Q: The target is an Rrf2 family transcriptional regulator from the Terrabacteria group.

Target sequence: MRVSMRADYGVRAMTDLAMRYGQGPAQSADVARRQYIPGVYLDQVFTALRKAGLVRSTRGPQGGHELARPPQAINMAEIVAALDGPPHLLDCLENAASCELSPVCSQRVVWRRARAAIQATLDGVSLADLAADMRDAQHRPAYSI

Starting minibinder: GSLSDAEREEALEELRDQYDFFEENLDDLANDPDSDFAGLTKEELMERFKRELREMAKDNPDYRRLLREYLGI

Predicted starting complex, target first:
Amino acid sequence: MRVSMRADYGVRAMTDLAMRYGQGPAQSADVARRQYIPGVYLDQVFTALRKAGLVRSTRGPQGGHELARPPQAINMAEIVAALDGPPHLLDCLENAASCELSPVCSQRVVWRRARAAIQATLDGVSLADLAADMRDAQHRPAYSI
Amino acid sequence: GSLSDAEREEALEELRDQYDFFEENLDDLANDPDSDFAGLTKEELMERFKRELREMAKDNPDYRRLLREYLGI
Repeated sequence: MRVSMRADYGVRAMTDLAMRYGQGPAQSADVARRQYIPGVYLDQVFTALRKAGLVRSTRGPQGGHELARPPQAINMAEIVAALDGPPHLLDCLENAASCELSPVCSQRVVWRRARAAIQATLDGVSLADLAADMRDAQHRPAYSI
Repeated sequence: GSLSDAEREEALEELRDQYDFFEENLDDLANDPDSDFAGLTKEELMERFKRELREMAKDNPDYRRLLREYLGI
């Protein structure tokens, strides 16, 4: 599995919104500046997150973007899935059928366990968790691409 | 720059993925009334994206070189 830059930016943006949950909508330009994301790219990420029901947006000068649910109720798996789709390690893992009849079946068991471990890790990390970690990261230098 | 060859190749792959995603989903952004950039054409959105990449790279010569080599900007 490979985490794309869009998933990285999406997690950063969602975590930024989580840190401000309950304080009103955040403007894209402010989130982009704080998280070092190209502004139009971030708006495209927000479009995808809105379609997935993770962000709601309000138009107007007092408008912006905010989480659609509390930070404790949104996990990292939902964000990654909205932007990159489900994790794929091997195409045959997407089918419900498993095969016990070949060496490929033995290998599939190992890959199924790996995918389950990845999924469990992402499912177990809430935006509330990420927001707590981001406070420590606010003092680090920005990274280049 | 300070990047190894492997780090440079990874950065280029990430830039390519970022650009391809933006370009492939540009229609969705152009038609999103809740975007901060509502009303811009696809061409204007792409030009703004490129401008923002250049601005982010202004103090990073490795990244600026990648932008020039891959995107011609």

A: All structures here are computed, and every effect described comes from a model's rating of the interface rather than from measurement.

Q: The first change is Y63H, in the binder's third helix, where Tyr63 has no steady contact with the target. What happens?

A: The mutant scores level with the starting design, which remains the running best. His63 also makes no lasting contact. Binder Asp36 loses its contacts with target Ser28, at no apparent cost.

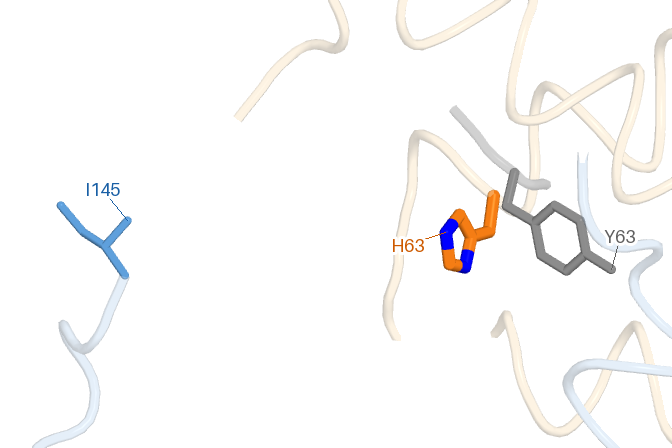
Y63H is shown with target Ile145, with the old side chain in gray, the new one in orange and the target in blue. Here and below, any dashes link polar atoms that lie close in one sampled model; some don't hold up in repeat predictions, and the text doesn't count them.

Q: Binder Phe37, in a loop, rests against target Gly39, Val40 and Asp43. What does F37Y do?

A: It is predicted to impair binding. The model cannot place this mutant reliably, so its contacts are unknown. Tyrosine adds only a hydroxyl, which may lack room or a hydrogen-bond partner here.

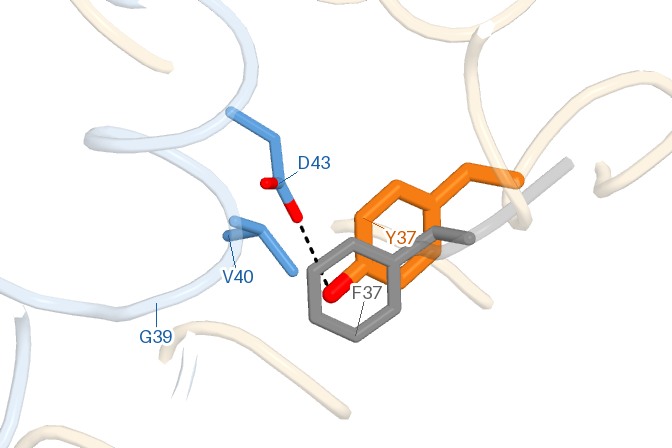
F37Y is shown with target Gly39, Val40 and Asp43.

Q: What about N60S, at a binder loop residue with no consistent target contact?

A: Predicted binding is about the same, and Asn60 stays. Ser60 does not engage the target either, so the swap probably matters little to the interface.

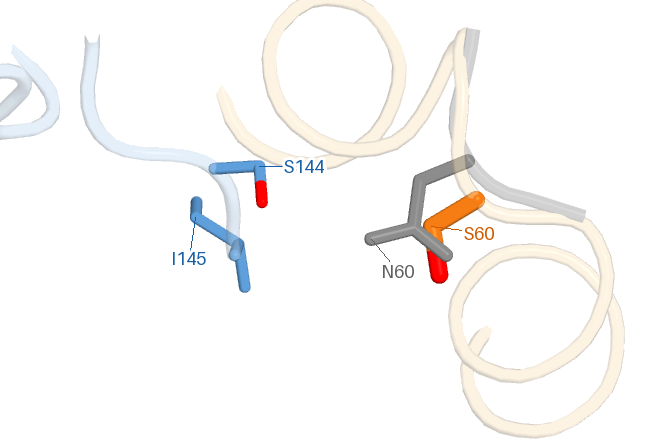
N60S is shown with target Ser144 and Ile145.

Q: Ser35, in a binder loop, hydrogen-bonds to target Asp43. How does S35R fare?

A: It scores below the running best, with an uncertain pose. Arginine could in principle pair with aspartate, but it may be too long for a spot where serine already reaches its partner.

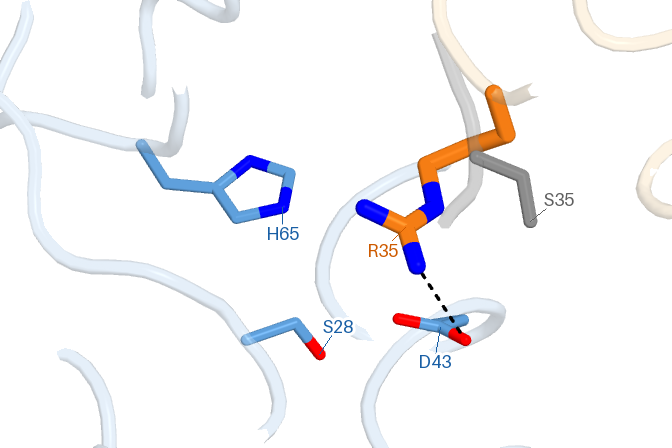
S35R is shown with target Ser28, Asp43 and His65.

Q: In the binder's first helix, Asp28 forms a salt bridge with target Lys51. What follows from D28R?

A: The change is predicted to weaken binding. No dependable complex emerges, but the likely cause is the loss of the negative charge that pairs with the lysine, with a repelling charge in its place.

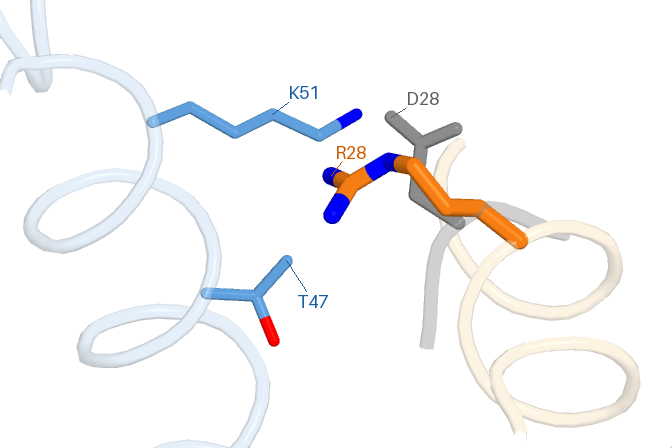
D28R is shown with target Thr47 and Lys51.

Q: Glu52, in the binder's second helix, touches target Pro38 and hydrogen-bonds to the backbone of Gly39 and Val40. What about E52A?

A: This mutant scores below the running best, and its placement is doubtful. Target Gly39 and Val40 begin a helix, where backbone NH groups are exposed. A carboxylate can cap them and alanine cannot, which may explain the result.

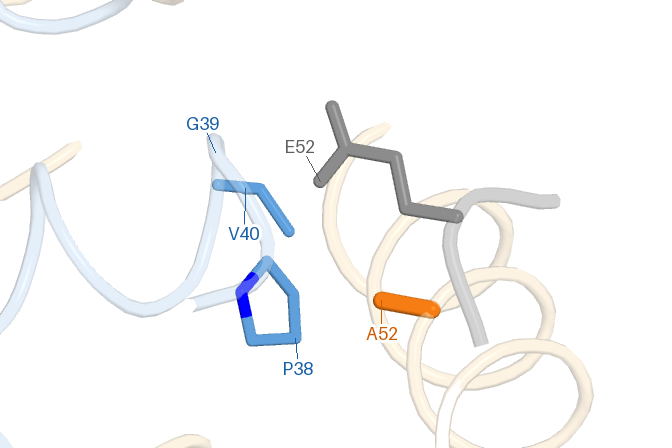
E52A is shown with target Pro38, Gly39 and Val40.

Q: Gln18, in the binder's first helix, lies against target Met5 and Tyr41. What does Q18W do?

A: It is predicted to impair binding, and the model settles on no clear arrangement. Those neighbors could suit a nonpolar residue, but tryptophan's rigid double ring may be too bulky for the space.

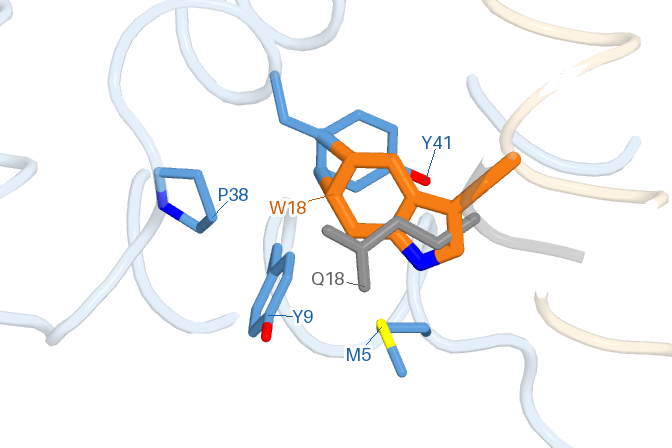
Q18W is shown with target Met5, Tyr9, Pro38 and Tyr41.

Q: Back at binder Glu52, which meets target Pro38 and the backbone of Gly39 and Val40, how does E52L compare?

A: Leucine is also predicted to weaken binding, without a trustworthy pose. It offers more nonpolar surface than alanine, yet neither can accept hydrogen bonds through its side chain. That points to glutamate's polar tip as the important part.

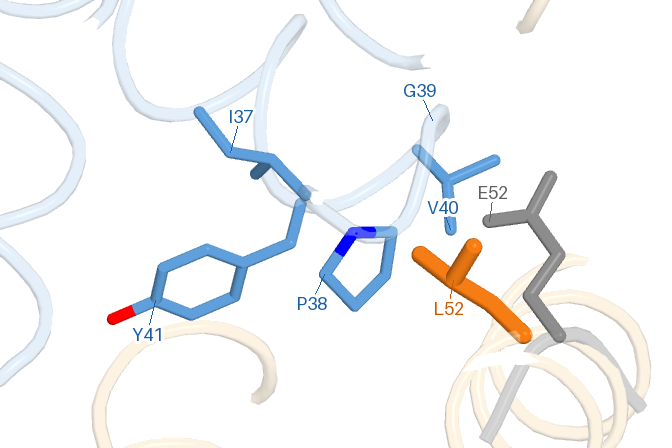
E52L, overlaid on the earlier design's pose, is shown with target Ile37, Pro38, Gly39, Val40 and Tyr41.

Q: And F37N, replacing the binder ring that lies against target Gly39, Val40 and Asp43?

A: It scores below the running best, and its contacts cannot be read with confidence. Asparagine is smaller and polar. Together with the tyrosine result, this suggests that the site prefers a fully nonpolar side chain of about phenylalanine's size.

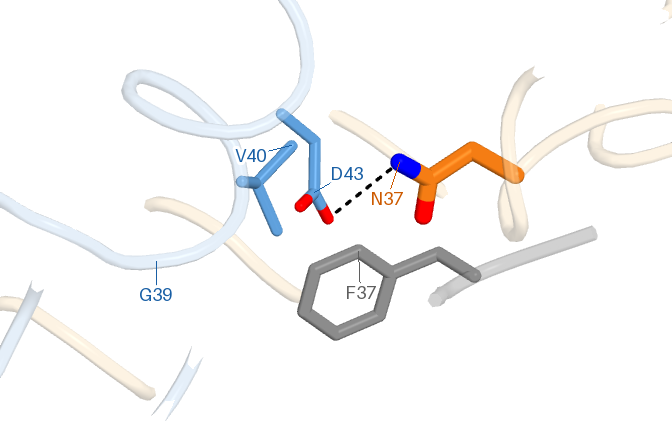
F37N is shown with target Gly39, Val40 and Asp43.

Q: Glu13, in the binder's first helix, touches target Arg2 and forms a salt bridge with it. What comes of E13L?

A: Predicted binding hardly moves, so the running best keeps Glu13. Leu13 only grazes the arginine, but binder Glu10 picks up a salt bridge to it, which may compensate.

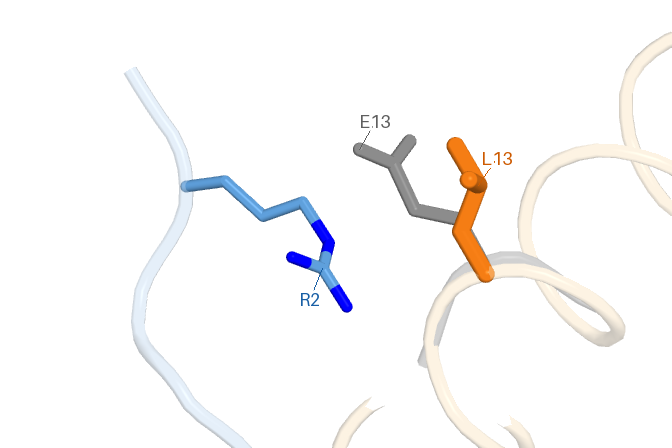
E13L is shown with target Arg2.

Q: Asn25, in the same binder helix, contacts target Gln44 and has a backbone hydrogen bond with it. What about N25S?

A: The change is predicted to impair binding, and the pose is unreliable. Serine retains the backbone, so the loss may come from its shorter side chain covering less of the glutamine.

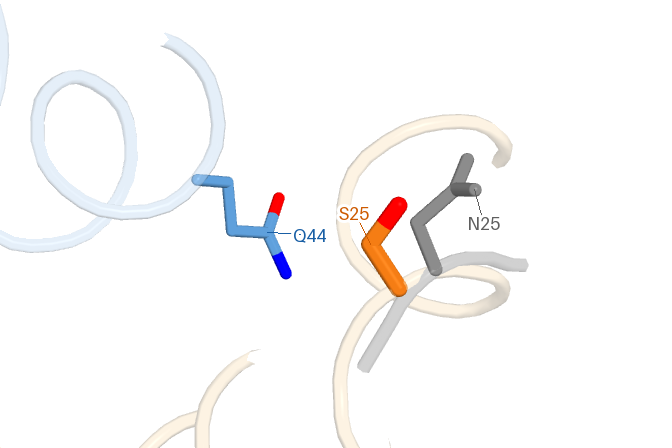
N25S is shown with target Gln44.

Q: Leu45, in the binder's second helix, just brushes target Val40. How does L45M do?

A: It scores below the running best and cannot be placed with confidence. So faint a contact does not explain the result, though the leucine may help hold the binder's own fold.

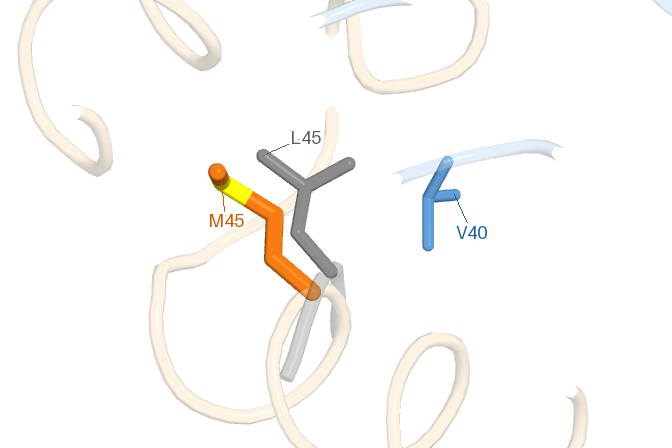
L45M, overlaid on the earlier design's pose, is shown with target Val40.

Q: Binder loop residue Asp36 touches target Ser28 and hydrogen-bonds to its backbone. Its own backbone bonds to target Asp43, whose like charge is close by. What does D36Q do?

A: The mutant scores about even with the running best and is not carried forward. Gln36 keeps only the backbone bond to target Asp43. Relief from the repulsion may offset the lost contacts with target Ser28.

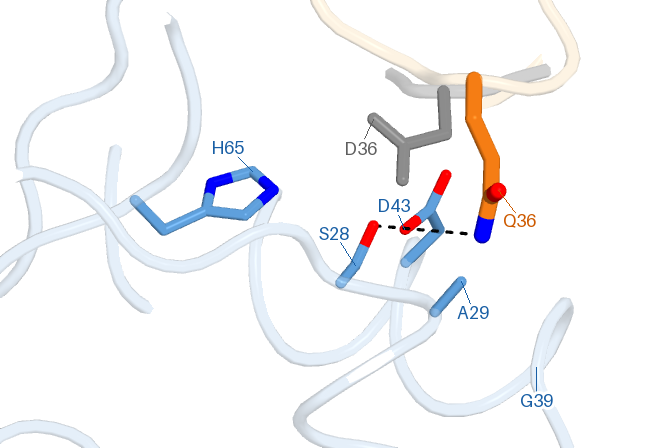
D36Q is shown with target Ser28, Ala29, Gly39, Asp43 and His65.

Q: Returning to binder Gln18, against target Met5 and Tyr41, what happens with Q18M?

A: It is predicted to improve binding, and this mutant becomes the running best. Met18 touches the same residues, while binder Asp34 loses a salt bridge to target Arg50. Methionine is close to glutamine in length but nonpolar, so it probably suits these neighbors better, and it can flex where tryptophan cannot.

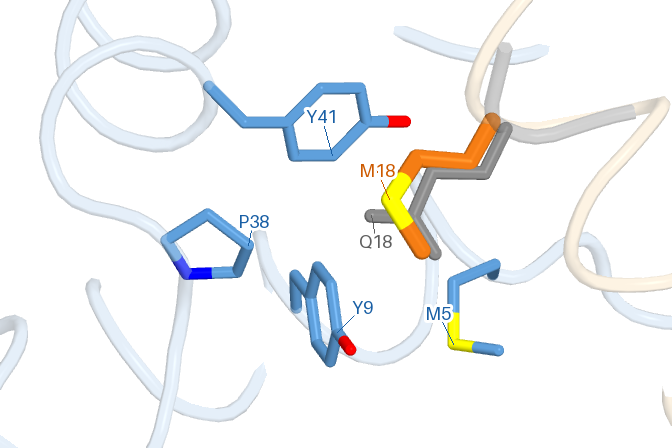
Q18M is shown with target Met5, Tyr9, Pro38 and Tyr41.

Q: With Met18 in place, what about L26F? Leu26, in the binder's first helix, makes only glancing contact with target Gln44.

A: The mutant scores far below the running best, with no credible pose. The old contact is too light to account for that, although the larger ring might disturb packing within the binder.

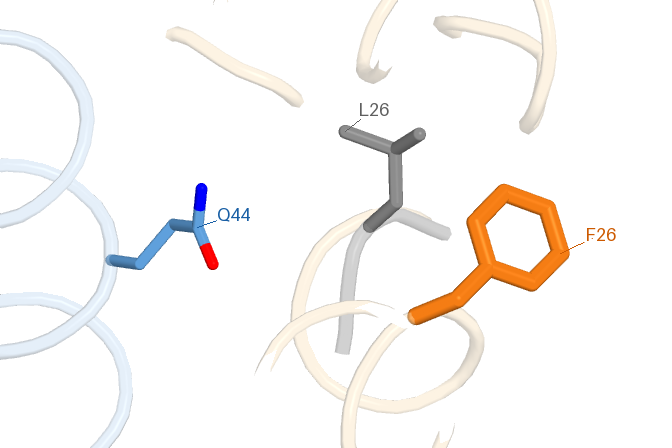
L26F is shown with target Gln44.

Q: Phe21, also in the binder's first helix, sits against target Arg6, Tyr41 and Gln44. How does F21W fare?

A: It is predicted to strengthen binding greatly, and the running best now carries both Met18 and Trp21. The tryptophan keeps the old contacts and also reaches target Val45, Ala48 and Leu83, probably filling nonpolar space that phenylalanine leaves open. Binder Asp17 also gains contact with target Ser4, a hydrogen bond to the backbone of Met5 and a salt bridge with Arg6.

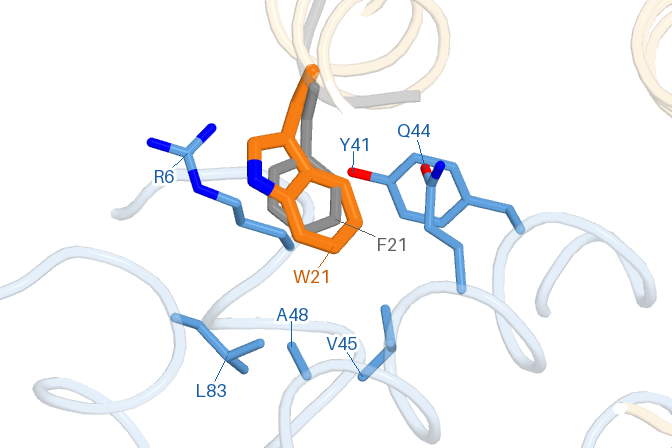
F21W is shown with target Arg6, Tyr41, Gln44, Val45, Ala48 and Leu83.

Q: Met56, in the binder's second helix, lies against target Ile37 and Pro38. What does M56Q do?

A: It is predicted to impair binding. Gln56 touches only the proline, and binder Phe49 loses its contact with that residue. Binder Asp17 also lets go of target Ser4 and the Met5 backbone. A polar amide is probably a poorer match for this nonpolar patch.

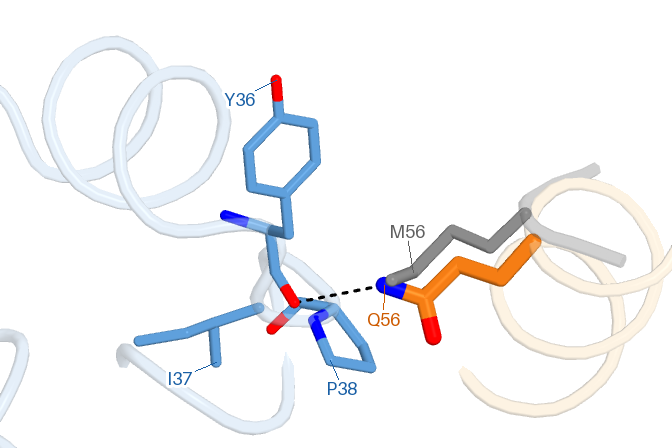
M56Q is shown with target Tyr36, Ile37 and Pro38.

Q: What about D28H, at the binder aspartate that forms a salt bridge with target Lys51?

A: This mutant scores far below the running best. His28 hardly reaches the lysine, binder Asp34 loses contact with target Arg50, and binder Asp17 loses target Ser4 and the Met5 backbone. Histidine, like arginine, lacks the negative charge, so the missing salt bridge is a plausible common cause.

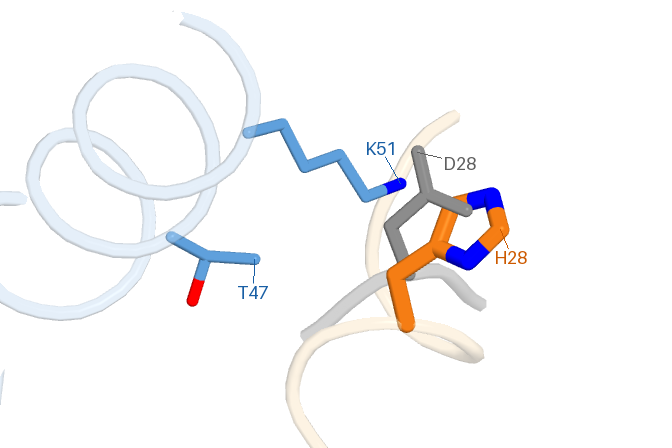
D28H is shown with target Thr47 and Lys51.

Q: Which design is best overall?

A: The one with Q18M and F21W. It scores far above the start, and its interface is predicted with confidence.

Final sequence: GSLSDAEREEALEELRDMYDWFEENLDDLANDPDSDFAGLTKEELMERFKRELREMAKDNPDYRRLLREYLGI

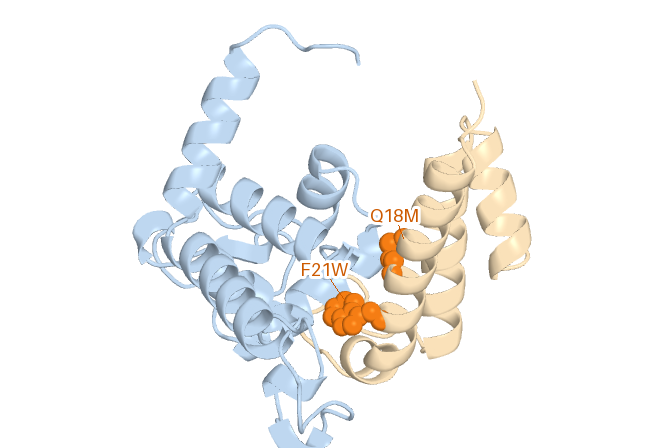
The final complex is shown with the target in pale blue, the binder in pale orange and the changed side chains as orange spheres.

Q: What does this target want from a binder?

A: The predictions favor nonpolar side chains sized to each site. On the binder's first helix, that means tryptophan at 21, reaching target Val45, Ala48 and Leu83, and flexible methionine at 18, against target Met5, Tyr9 and Tyr41. Binder Phe37 suits target Gly39 and Val40, and binder Met56 suits target Ile37 and Pro38.

Around these, the predictions favor specific polar partners: binder Asp28 for target Lys51, binder Glu52 for the backbone of target Gly39 and Val40, binder Ser35 for target Asp43, and binder Asn25 beside target Gln44. In the final model, binder Glu14, Asp17, Asp32 and Asp34 also pair with target arginines, though no mutant tests them.

They disfavor removing the acid at binder position 28 or 52, placing tryptophan at 18 or arginine at 35, shortening 25 to serine, and adding polarity at 37 or 56. Binder Leu26 and Leu45 also appear best kept, despite their light contact with the target. Positions 13, 36, 60 and 63 tolerate the changes tried, with no predicted gain.